The binder covers a patch of Gp29 where strands meet loops. This surface offers exposed backbone for hydrogen bonding, aromatic and aliphatic side chains for packing, and some acidic groups. Our 71-residue minibinder meets it mainly with its first helix and first strand.

Target sequence: MTTKEITLDENGFATEAGFITVYNYSGETREYISTSTEYLAVGVGIPACSCLDAPVTHKAGYAICRSADFNSWEYVPDHRGEIVFSTETGESKEITAPGDYPDNTTTIAPLTPYDKWDGEKWVTDTEAQHSAAVDAAEAQRQSLIDTAMASISLIQLKLQAGRKLTQAETTRLNAVLDYIDAVTATDTSTAPDVIWPELPEA

Starting binder: RSELERRLEEFLRVNREMFEAEVEERIRKGERIDTFERIYRIRFNGKIYVIGLRFHFENGYREPVEHLREL

Computed backbone of the complex, before any changes:
């Protein structure tokens, strides 16, 4: 770096060609990025998103950002790497930019997907939780029935064609039908603690 | 215009070399740079122009892009 730097006129343009030290910041977050040396020709100003005054010194827990009016450096809380949770949805996100914690967030994780924020803590909506468990159990019932029906599809085709089943085929057909009856009769109101019958084929 | 073009040519020549050196150093240090640009104001004969230097890494090549716009 040269020992003598040029100066700018009152409108920010170089009055002589040469080198000048600038301090660069992000156009998006205004966070300090780097220090660089710029070559300027007569009549050229420093680059956009740079300034001539050095940033403030490092301070733990803070990022260094250009002020909104671009006249100074300021300390901004730096929570990057921390996980926060929306108090409206419970969804998590990692903080990736400097700034205060986002509005409507907490550092406390919900315990279940059915937790709702009461303004101070997460409270589980047990009725919604149970209703979702019943819905899942009913979907599982249909899936078990569909699978069982598929397992005897050839037997079903033979019956439709008027063919006689072997003794083994008849035994399997009746076992699968008994299984379907048991699955159909299974009480899902005890979800998620539902005990499903086992398919006879093993 | 001819004098403006000469002044810009010299400025761009020097700054392109320095700009490329800075990009190379950042890449050597492990930074991932897809696009890197600098935007300058230039005053000539009482008019203000904006000129940009931009590296755009496309297909593994760097291509500086320059354009001049009068404000």
């Amino acid at each position: 770096m040269t020992t003598k730097e040029i100066t700018l006129d009152e409108n920010g343009f170089a009055t002589e060609a040469g080198f000048i030290t600038v301090y660069n910041y992000s156009g998006e977050t205004r966070e300090y990025i780097s220090t660089s040396t710029e070559y300027l020709a007569v009549g050229v100003g420093i680059p956009a998103c740079s300034c001539l005054d050095a940033p403030v010194t490092h301070k733990a827990g803070y990022a260094i950002c250009r002020s909104a009016d671009f006249n100074s450096w300021e300390y901004v809380p730096d929570h990057r790497g921390e996980i926060v949770f929306s108090t409206e949805t419970g969804e998590s996100k990692e903080i990736t930019a400097p700034g205060d914690y986002p509005d409507n967030t907490t550092t406390i994780a919900p315990l279940t997907p059915y937790d709702k924020w009461d303004g101070e803590k997460w409270v589980t909506d047990t009725e919604a939780q149970h209703s979702a468990a019943v819905d899942a159990a009913e979907a599982q019932r249909q899936s078990l029935i569909d699978t069982a029906m598929a397992s005897i599809s050839l037997i079903q085709l033979k019956l439709q064609a008027g063919r006689k089943l072997t003794q083994a085929e008849t035994t399997r057909l009746n076992a699968v039908l008994d299984y379907i009856d048991a699955v159909t009769a299974t009480d899902t109101s005890t979800a998620p603690d539902v005990i499903w019958p086992e398919l006879p084929e093993a | 215009r001819s004098e403006l073009e000469r002044r810009l040519e010299e400025f761009l020549r020097v700054n392109r070399e320095m700009f490329e050196a800075e990009v190379e150093e950042r890449i050597r240090k492990g930074e991932r740079i897809d696009t890197f640009e600098r935007i300058y104001r230039i005053r000539f004969n009482g008019k203000i122009y904006v000129i940009g230097l931009r590296f755009h890494f496309e297909n593994g090549y760097r291509e500086p892009v320059e354009h001049l716009r009068e404000l």

All structures and effects here come from computation, not experiment. Each candidate carries binder mutations made on the reference, the best design so far, and replaces it only by doing better.

We begin with V14L, N15E, I39W and Y40W. Binder Val14 and Asn15 touch target Tyr39, Ile39 pairs backbones with target Ala48, and Tyr40 hydrogen-bonds to target Glu38. From what the model says, the set likely has no effect on binding. Trp40 loses that hydrogen bond and Glu15 puts a like charge near target Glu38, but new contacts may compensate, including binder Arg7 bonding to the backbone of target Val42.

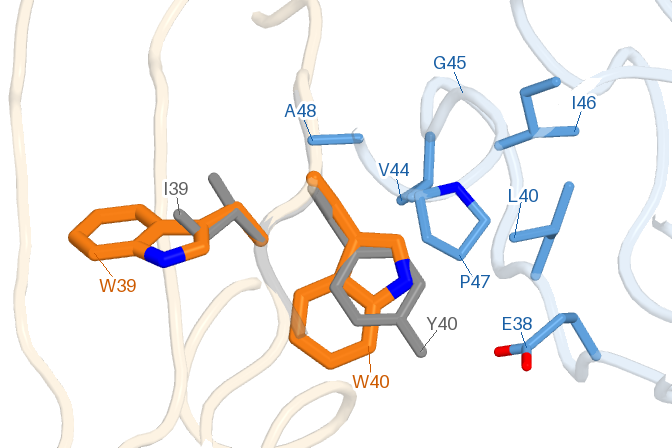
Y40W and I39W, with old side chains gray, new ones orange, and target residues including Glu38, Pro47 and Ala48 blue. Each close-up shows one of several predicted models, with close polar atoms joined by dashes; some don't hold up in repeat predictions, and the text doesn't count them.

Next come N15D, M18L, R38H and I48L. Binder Arg38 hydrogen-bonds to target Asn24 and Ser36 and forms a salt bridge with Glu38, while binder Asn15, Met18 and Ile48 touch target Tyr39, Phe19 and Phe13, respectively. Judged against the reference, the set confers diminished predicted binding. Of arginine's polar partners, the shorter His38 reaches only Glu38, and Asp15 loses a backbone bond to target Tyr39. Either loss could contribute.

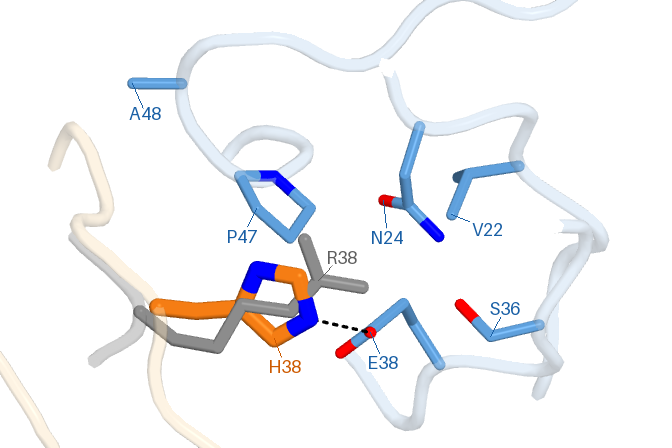
R38H beside target Asn24, Ser36 and Glu38.

Now take I42M alone. Binder Ile42, on the first strand, rests against target Val44. Bottom line on I42M: improved predicted binding, so this becomes the reference. Methionine touches the same valine. Its flexible, unbranched chain may fit more comfortably, though the contacts do not explain the gain.

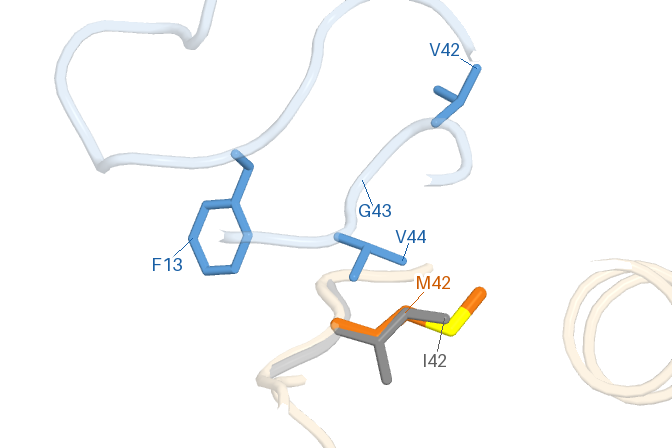
I42M beside target Gly43 and Val44.

Consider E24L, T35S, I48L and P64S. Of the binder residues replaced, only Ile48 has a steady partner, target Phe13. With these mutations in place, computed binding stays level. Leucine still meets the ring and the other positions stay out of contact, which plausibly leaves the interface much as it was.

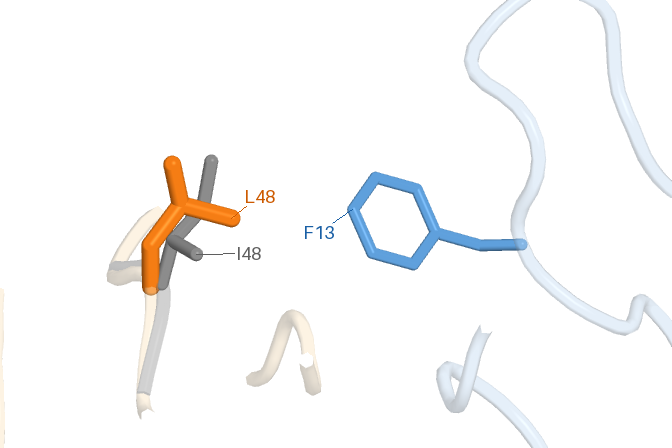
I48L beside target Phe13.

The next candidate combines M18S, R41K, R43Y and I48G. Binder Arg41, Arg43 and Ile48 gather around target Phe13, Arg43 also pairs with target Asp9, and Met18 touches target Phe19 and Tyr39. This variant's modelled grip is looser than before. The backbone bonds survive, but the salt bridge goes, and of these positions only Tyr43 still packs against the target. Thinner cover over the target's rings is a likely cost.

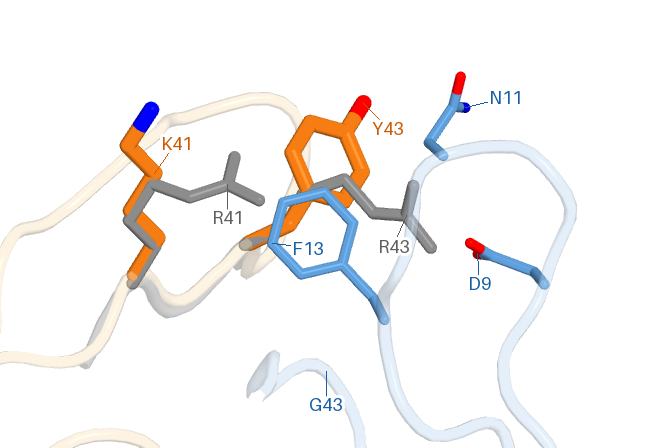
R41K and R43Y near target Asp9 and Phe13.

Turn to F11Y, R26K, R41V and M42I. Binder Phe11 lies against target Tyr39, Ala41 and Val44; Arg41 touches target Phe13, Met42 touches target Val44, and Arg26 has no steady partner. The model says this set likely diminishes binding greatly. No reliable bound arrangement emerges, so contacts cannot tell us why, although M42I does undo an earlier gain.

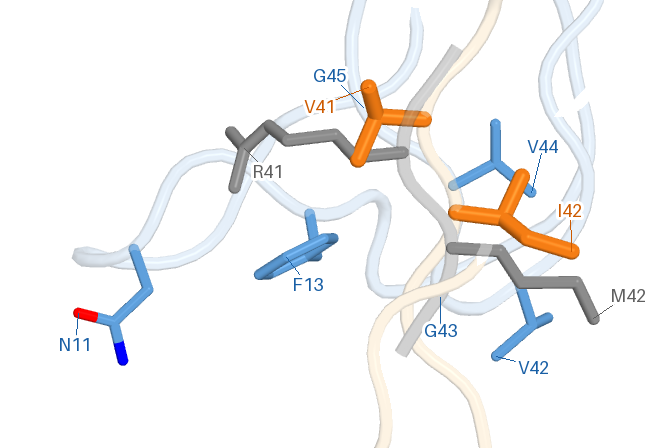
R41V and M42I overlaid on the earlier pose, near target Phe13 and Val44.

Now try F11Q, V14A, I39F and E63S. Binder Phe11 and Val14 both lean on target Tyr39, Ile39 bonds through its backbone, and Glu63 makes no lasting contact. Judged against the reference, these mutations confer improved predicted binding, and all are carried forward. Gln11 hydrogen-bonds to the backbone of target Tyr39 and Ala41, and binder Glu10 now engages both residues, although binder Asn15 loses its hydrogen bond and Met18 leaves target Phe19. An amide can satisfy exposed backbone as a phenyl ring cannot, a plausible reason, but no mutation is isolated here.

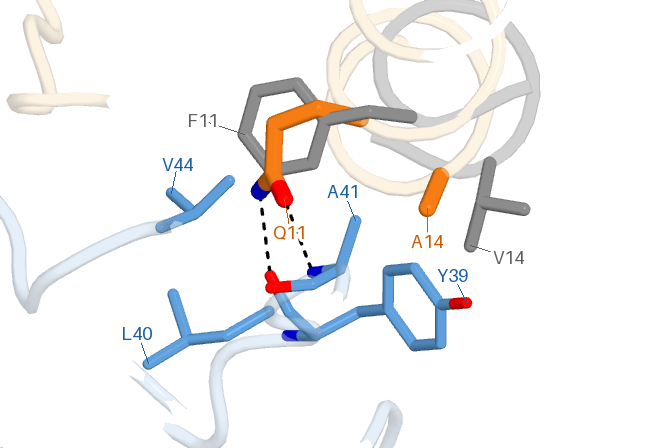
F11Q and V14A beside target Tyr39 and Ala41.

R43K changes the binder arginine that pairs with target Asp9 and lies against Phe13. The bottom line from the model: binding unaffected. Lysine loses the salt bridge but keeps the ring contact and the backbone bond to target Gly43, suggesting that this salt bridge is dispensable. The reference keeps arginine.

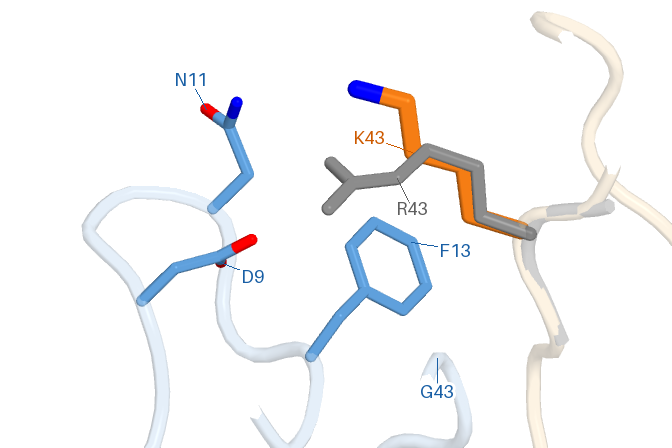
R43K near target Asp9, Phe13 and Gly43.

R7W replaces binder Arg7, which reaches from the helix to bond with the backbone of target Val42. With R7W in place, predicted binding falls. Tryptophan only grazes that valine, and neighbouring helix contacts shift. The bulky ring is probably a poor substitute for a long, flexible hydrogen-bond donor.

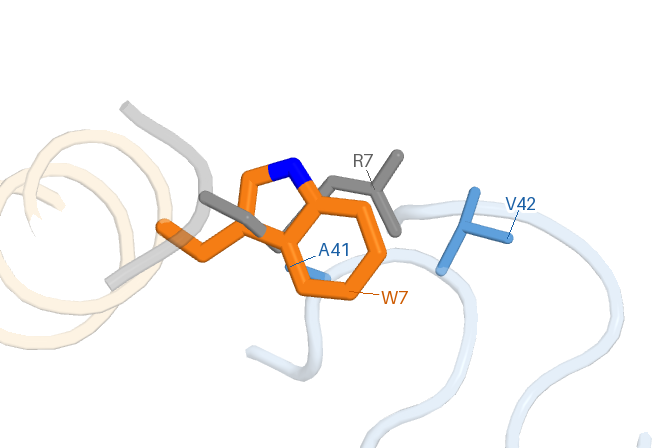
R7W beside target Ala41 and Val42.

Take E10I, A14V, R38Y and R41M together. Binder Glu10 and Ala14 touch target Tyr39, Arg38 holds its polar network, and Arg41 bonds to the backbone of target Asn11. The variant's predicted grip is far looser than before. Ile10 hardly reaches Tyr39, Met41 loses Asn11, and Tyr38 hydrogen-bonds to target Glu38 without the salt bridge or the bonds to Asn24 and Ser36. These polar losses probably add up.

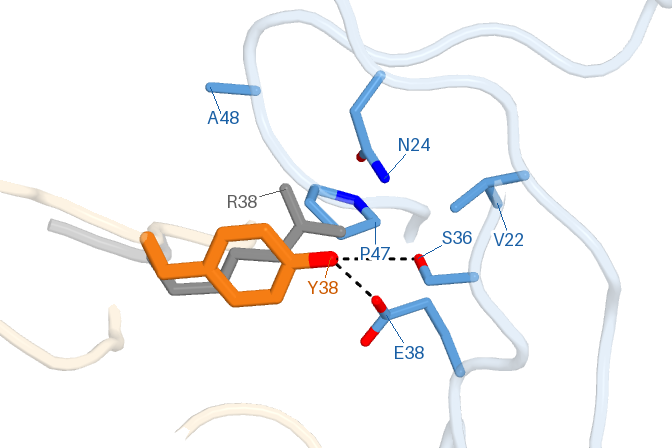
R38Y beside target Asn24, Ser36 and Glu38.

Another candidate carries Q11L, A14V, N15S and R43L. Binder Gln11 bonds to target backbone, Ala14 touches target Tyr39, Asn15 just brushes it, and Arg43 meets target Asp9 and Phe13. From what the model says, binding likely diminishes sharply. The binder cannot be placed with confidence. Leucine cannot make glutamine's side-chain hydrogen bonds, but the cause remains unresolved.

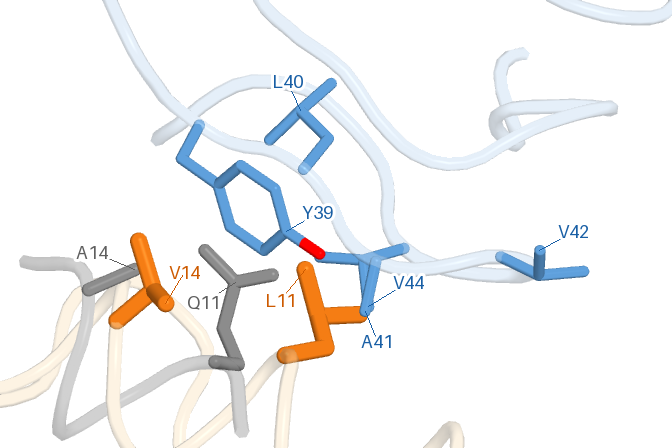
Q11L and A14V overlaid on the earlier pose, near target Tyr39 and Ala41.

R38Q alters only binder Arg38, the partner of target Asn24, Ser36, Glu38 and Pro47. Judged against the reference, it confers greatly diminished predicted binding. Glutamine keeps the packing against Pro47 but loses both the hydrogen bonds and the salt bridge. Because this mutation stands alone, we can infer that polarity is insufficient: the site seems to need arginine's reach, positive charge and multiple donors.

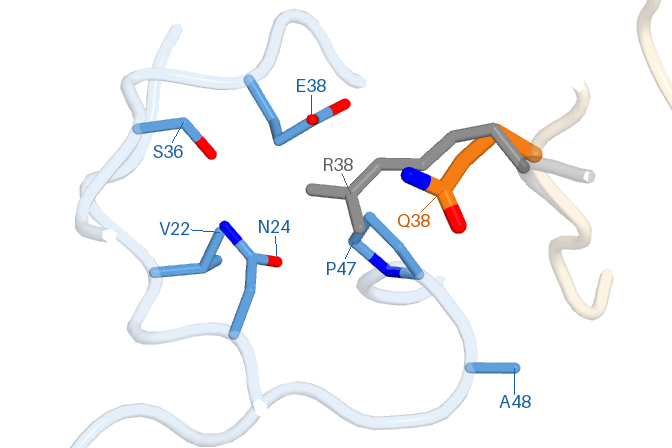
R38Q beside target Asn24, Ser36, Glu38 and Pro47.

Now combine E10I, Q11E, R38L and R43I. Binder Glu10 and Gln11 hydrogen-bond to target Tyr39, while the arginines pair with target Glu38 and Asp9. Bottom line on this set: much poorer predicted binding. The model finds no trustworthy complex. Losing Arg38 could be enough, although the other mutations may contribute.

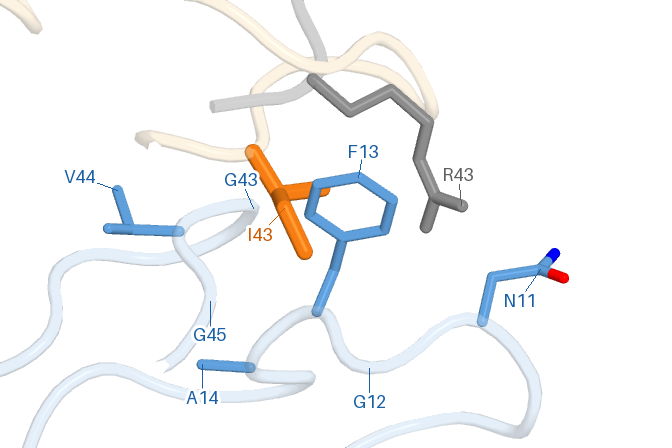
R43I overlaid on the earlier pose, near target Phe13 and Gly43.

R7Y returns to the binder arginine that bonds to the backbone of target Val42. With tyrosine in place, modelled binding falls. The hydrogen bond disappears, the ring scarcely meets the valine, and binder Glu10 slips off target Ala41. As with tryptophan, a large aromatic seems to unsettle nearby contacts while offering little itself.

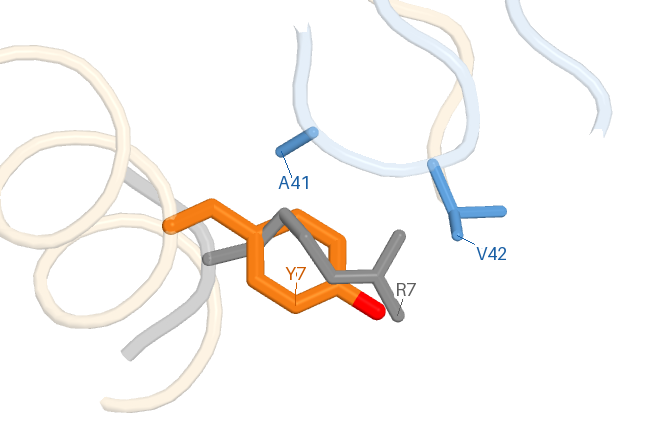
R7Y beside target Ala41 and Val42.

Next are E9D, T35P, R43L and I48L. Binder Glu9 and Thr35 lack steady partners, whereas Arg43 and Ile48 both touch target Phe13. This variant's expected grip is much looser than before, and its placement is uncertain. I48L was tolerated earlier, so suspicion falls more on proline, which can disrupt a strand, and on leucine at binder position 43.

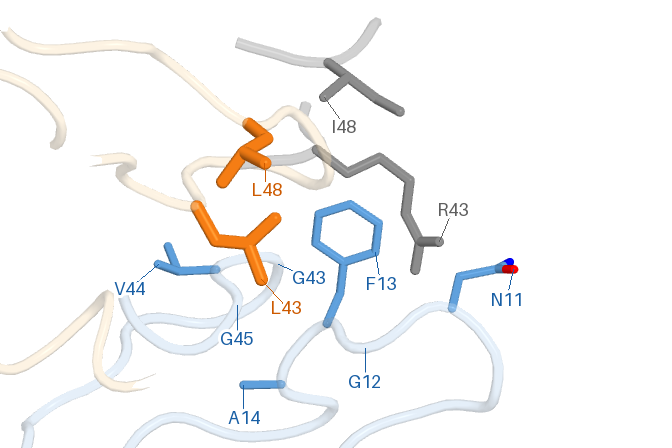
R43L and I48L overlaid on the earlier pose, around target Phe13.

Consider Q11S, R26K, R41Y and M42Q. Binder Gln11 and Met42 touch target Val44, Arg41 meets target Asn11 and Phe13, and Arg26 skims target Ile33. According to the model, these mutations likely weaken binding severely. There is no dependable structure to interpret, though a polar glutamine may suit the target valine less well than methionine does.

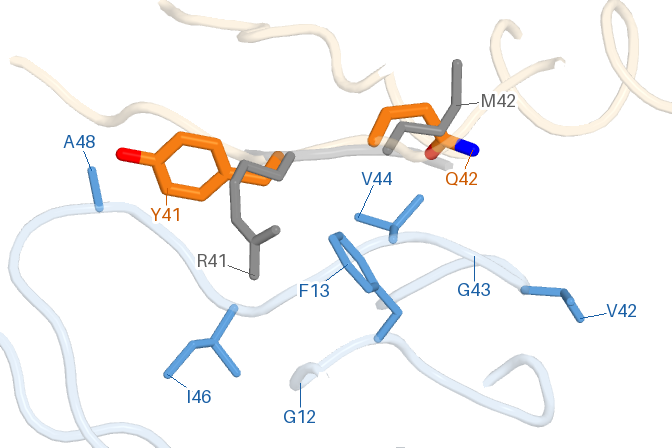
R41Y and M42Q near target Phe13 and Val44.

R7I, E10M, Q11I and M42N change the binder residues that hydrogen-bond to target Tyr39, Ala41 and Val42, plus the methionine against target Val44. Judged against the reference, they confer far weaker predicted binding. No convincing pose results. Chemically, the set puts nonpolar groups at hydrogen-bonding sites and a polar group at a nonpolar one, a plausible mismatch.

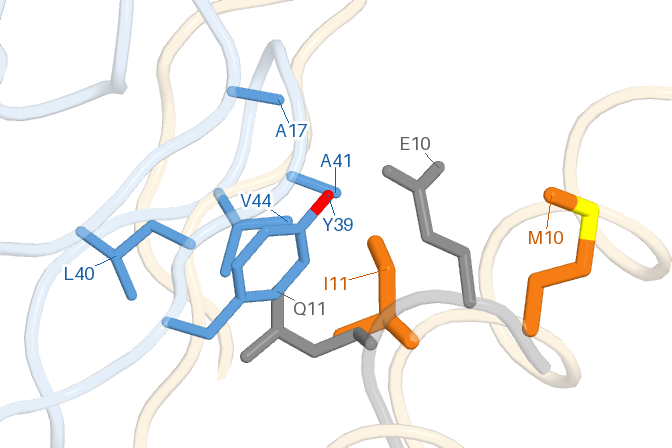
Q11I and E10M overlaid on the earlier pose, near target Tyr39 and Ala41.

Now take R7H, Q11V, R26K and F39L. Binder Arg7, Gln11 and Phe39 all bond to target backbone, and Arg26 lightly touches target Ile33. The computed bottom line: binding unaffected, so the reference stays. His7 and Glu10 lose contact with the target, Val11 trades hydrogen bonds for packing against target Ala41, and Leu39 keeps the strand pairing. Binder Asn15 regains its bond to target Tyr39, which may compensate.

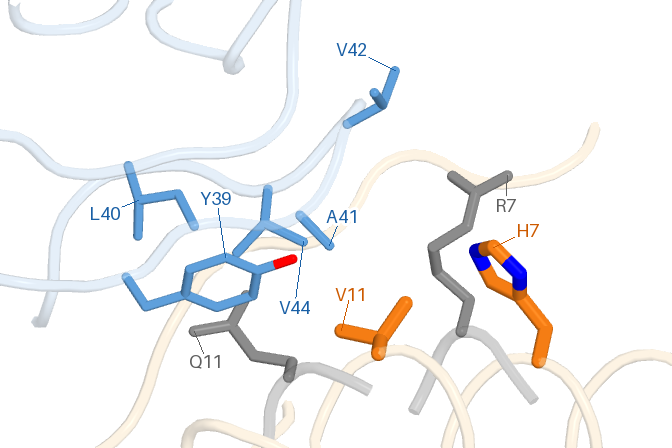
Q11V and R7H near target Tyr39, Ala41 and Val42.

The best design overall carries F11Q, V14A, I39F, I42M and E63S. It is predicted to bind far better than the start, with a confidently modelled interface.

Final binder: RSELERRLEEQLRANREMFEAEVEERIRKGERIDTFERFYRMRFNGKIYVIGLRFHFENGYRSPVEHLREL

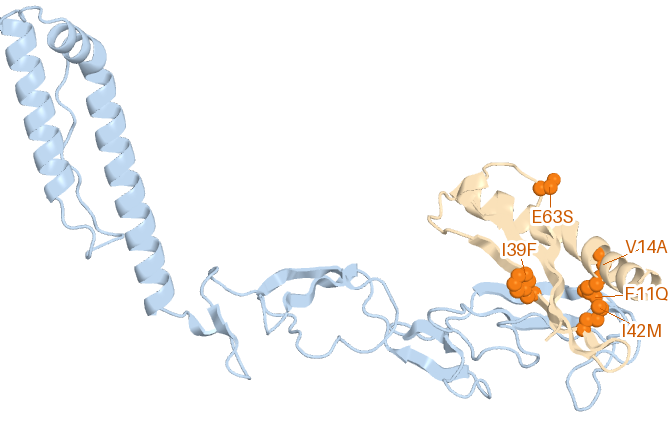
The final complex, with the target pale blue, the binder pale orange, and side chains that differ from the start as orange spheres.

What does Gp29 want from a binder? The predictions favor a strand whose positions 39, 41 and 43 pair backbones with target Ala48, Gly45 and Gly43. The clearest side-chain requirement is binder Arg38, linking target Asn24, Ser36 and Glu38. Beside it, the best design keeps Tyr40 for hydrogen bonding and packing, and methionine is preferred to isoleucine at binder position 42. Target Phe13 is covered by the long chains of binder Arg41 and Arg43, the latter replaceable by lysine, and by isoleucine or leucine at 48. Binder position 39 works through its backbone and appears to accept various hydrophobic residues.

On the binder helix, the predictions favor Arg7, Glu10 and Gln11 for hydrogen bonding, alongside a small Ala14, although another arrangement does about as well. They argue against replacing Arg38 or placing large aromatics at position 7. More tentatively, since these mutations came in groups, they also disfavor branched aliphatic residues at 43, polar amides at 42, giving up Arg41, and uncovering target Phe13.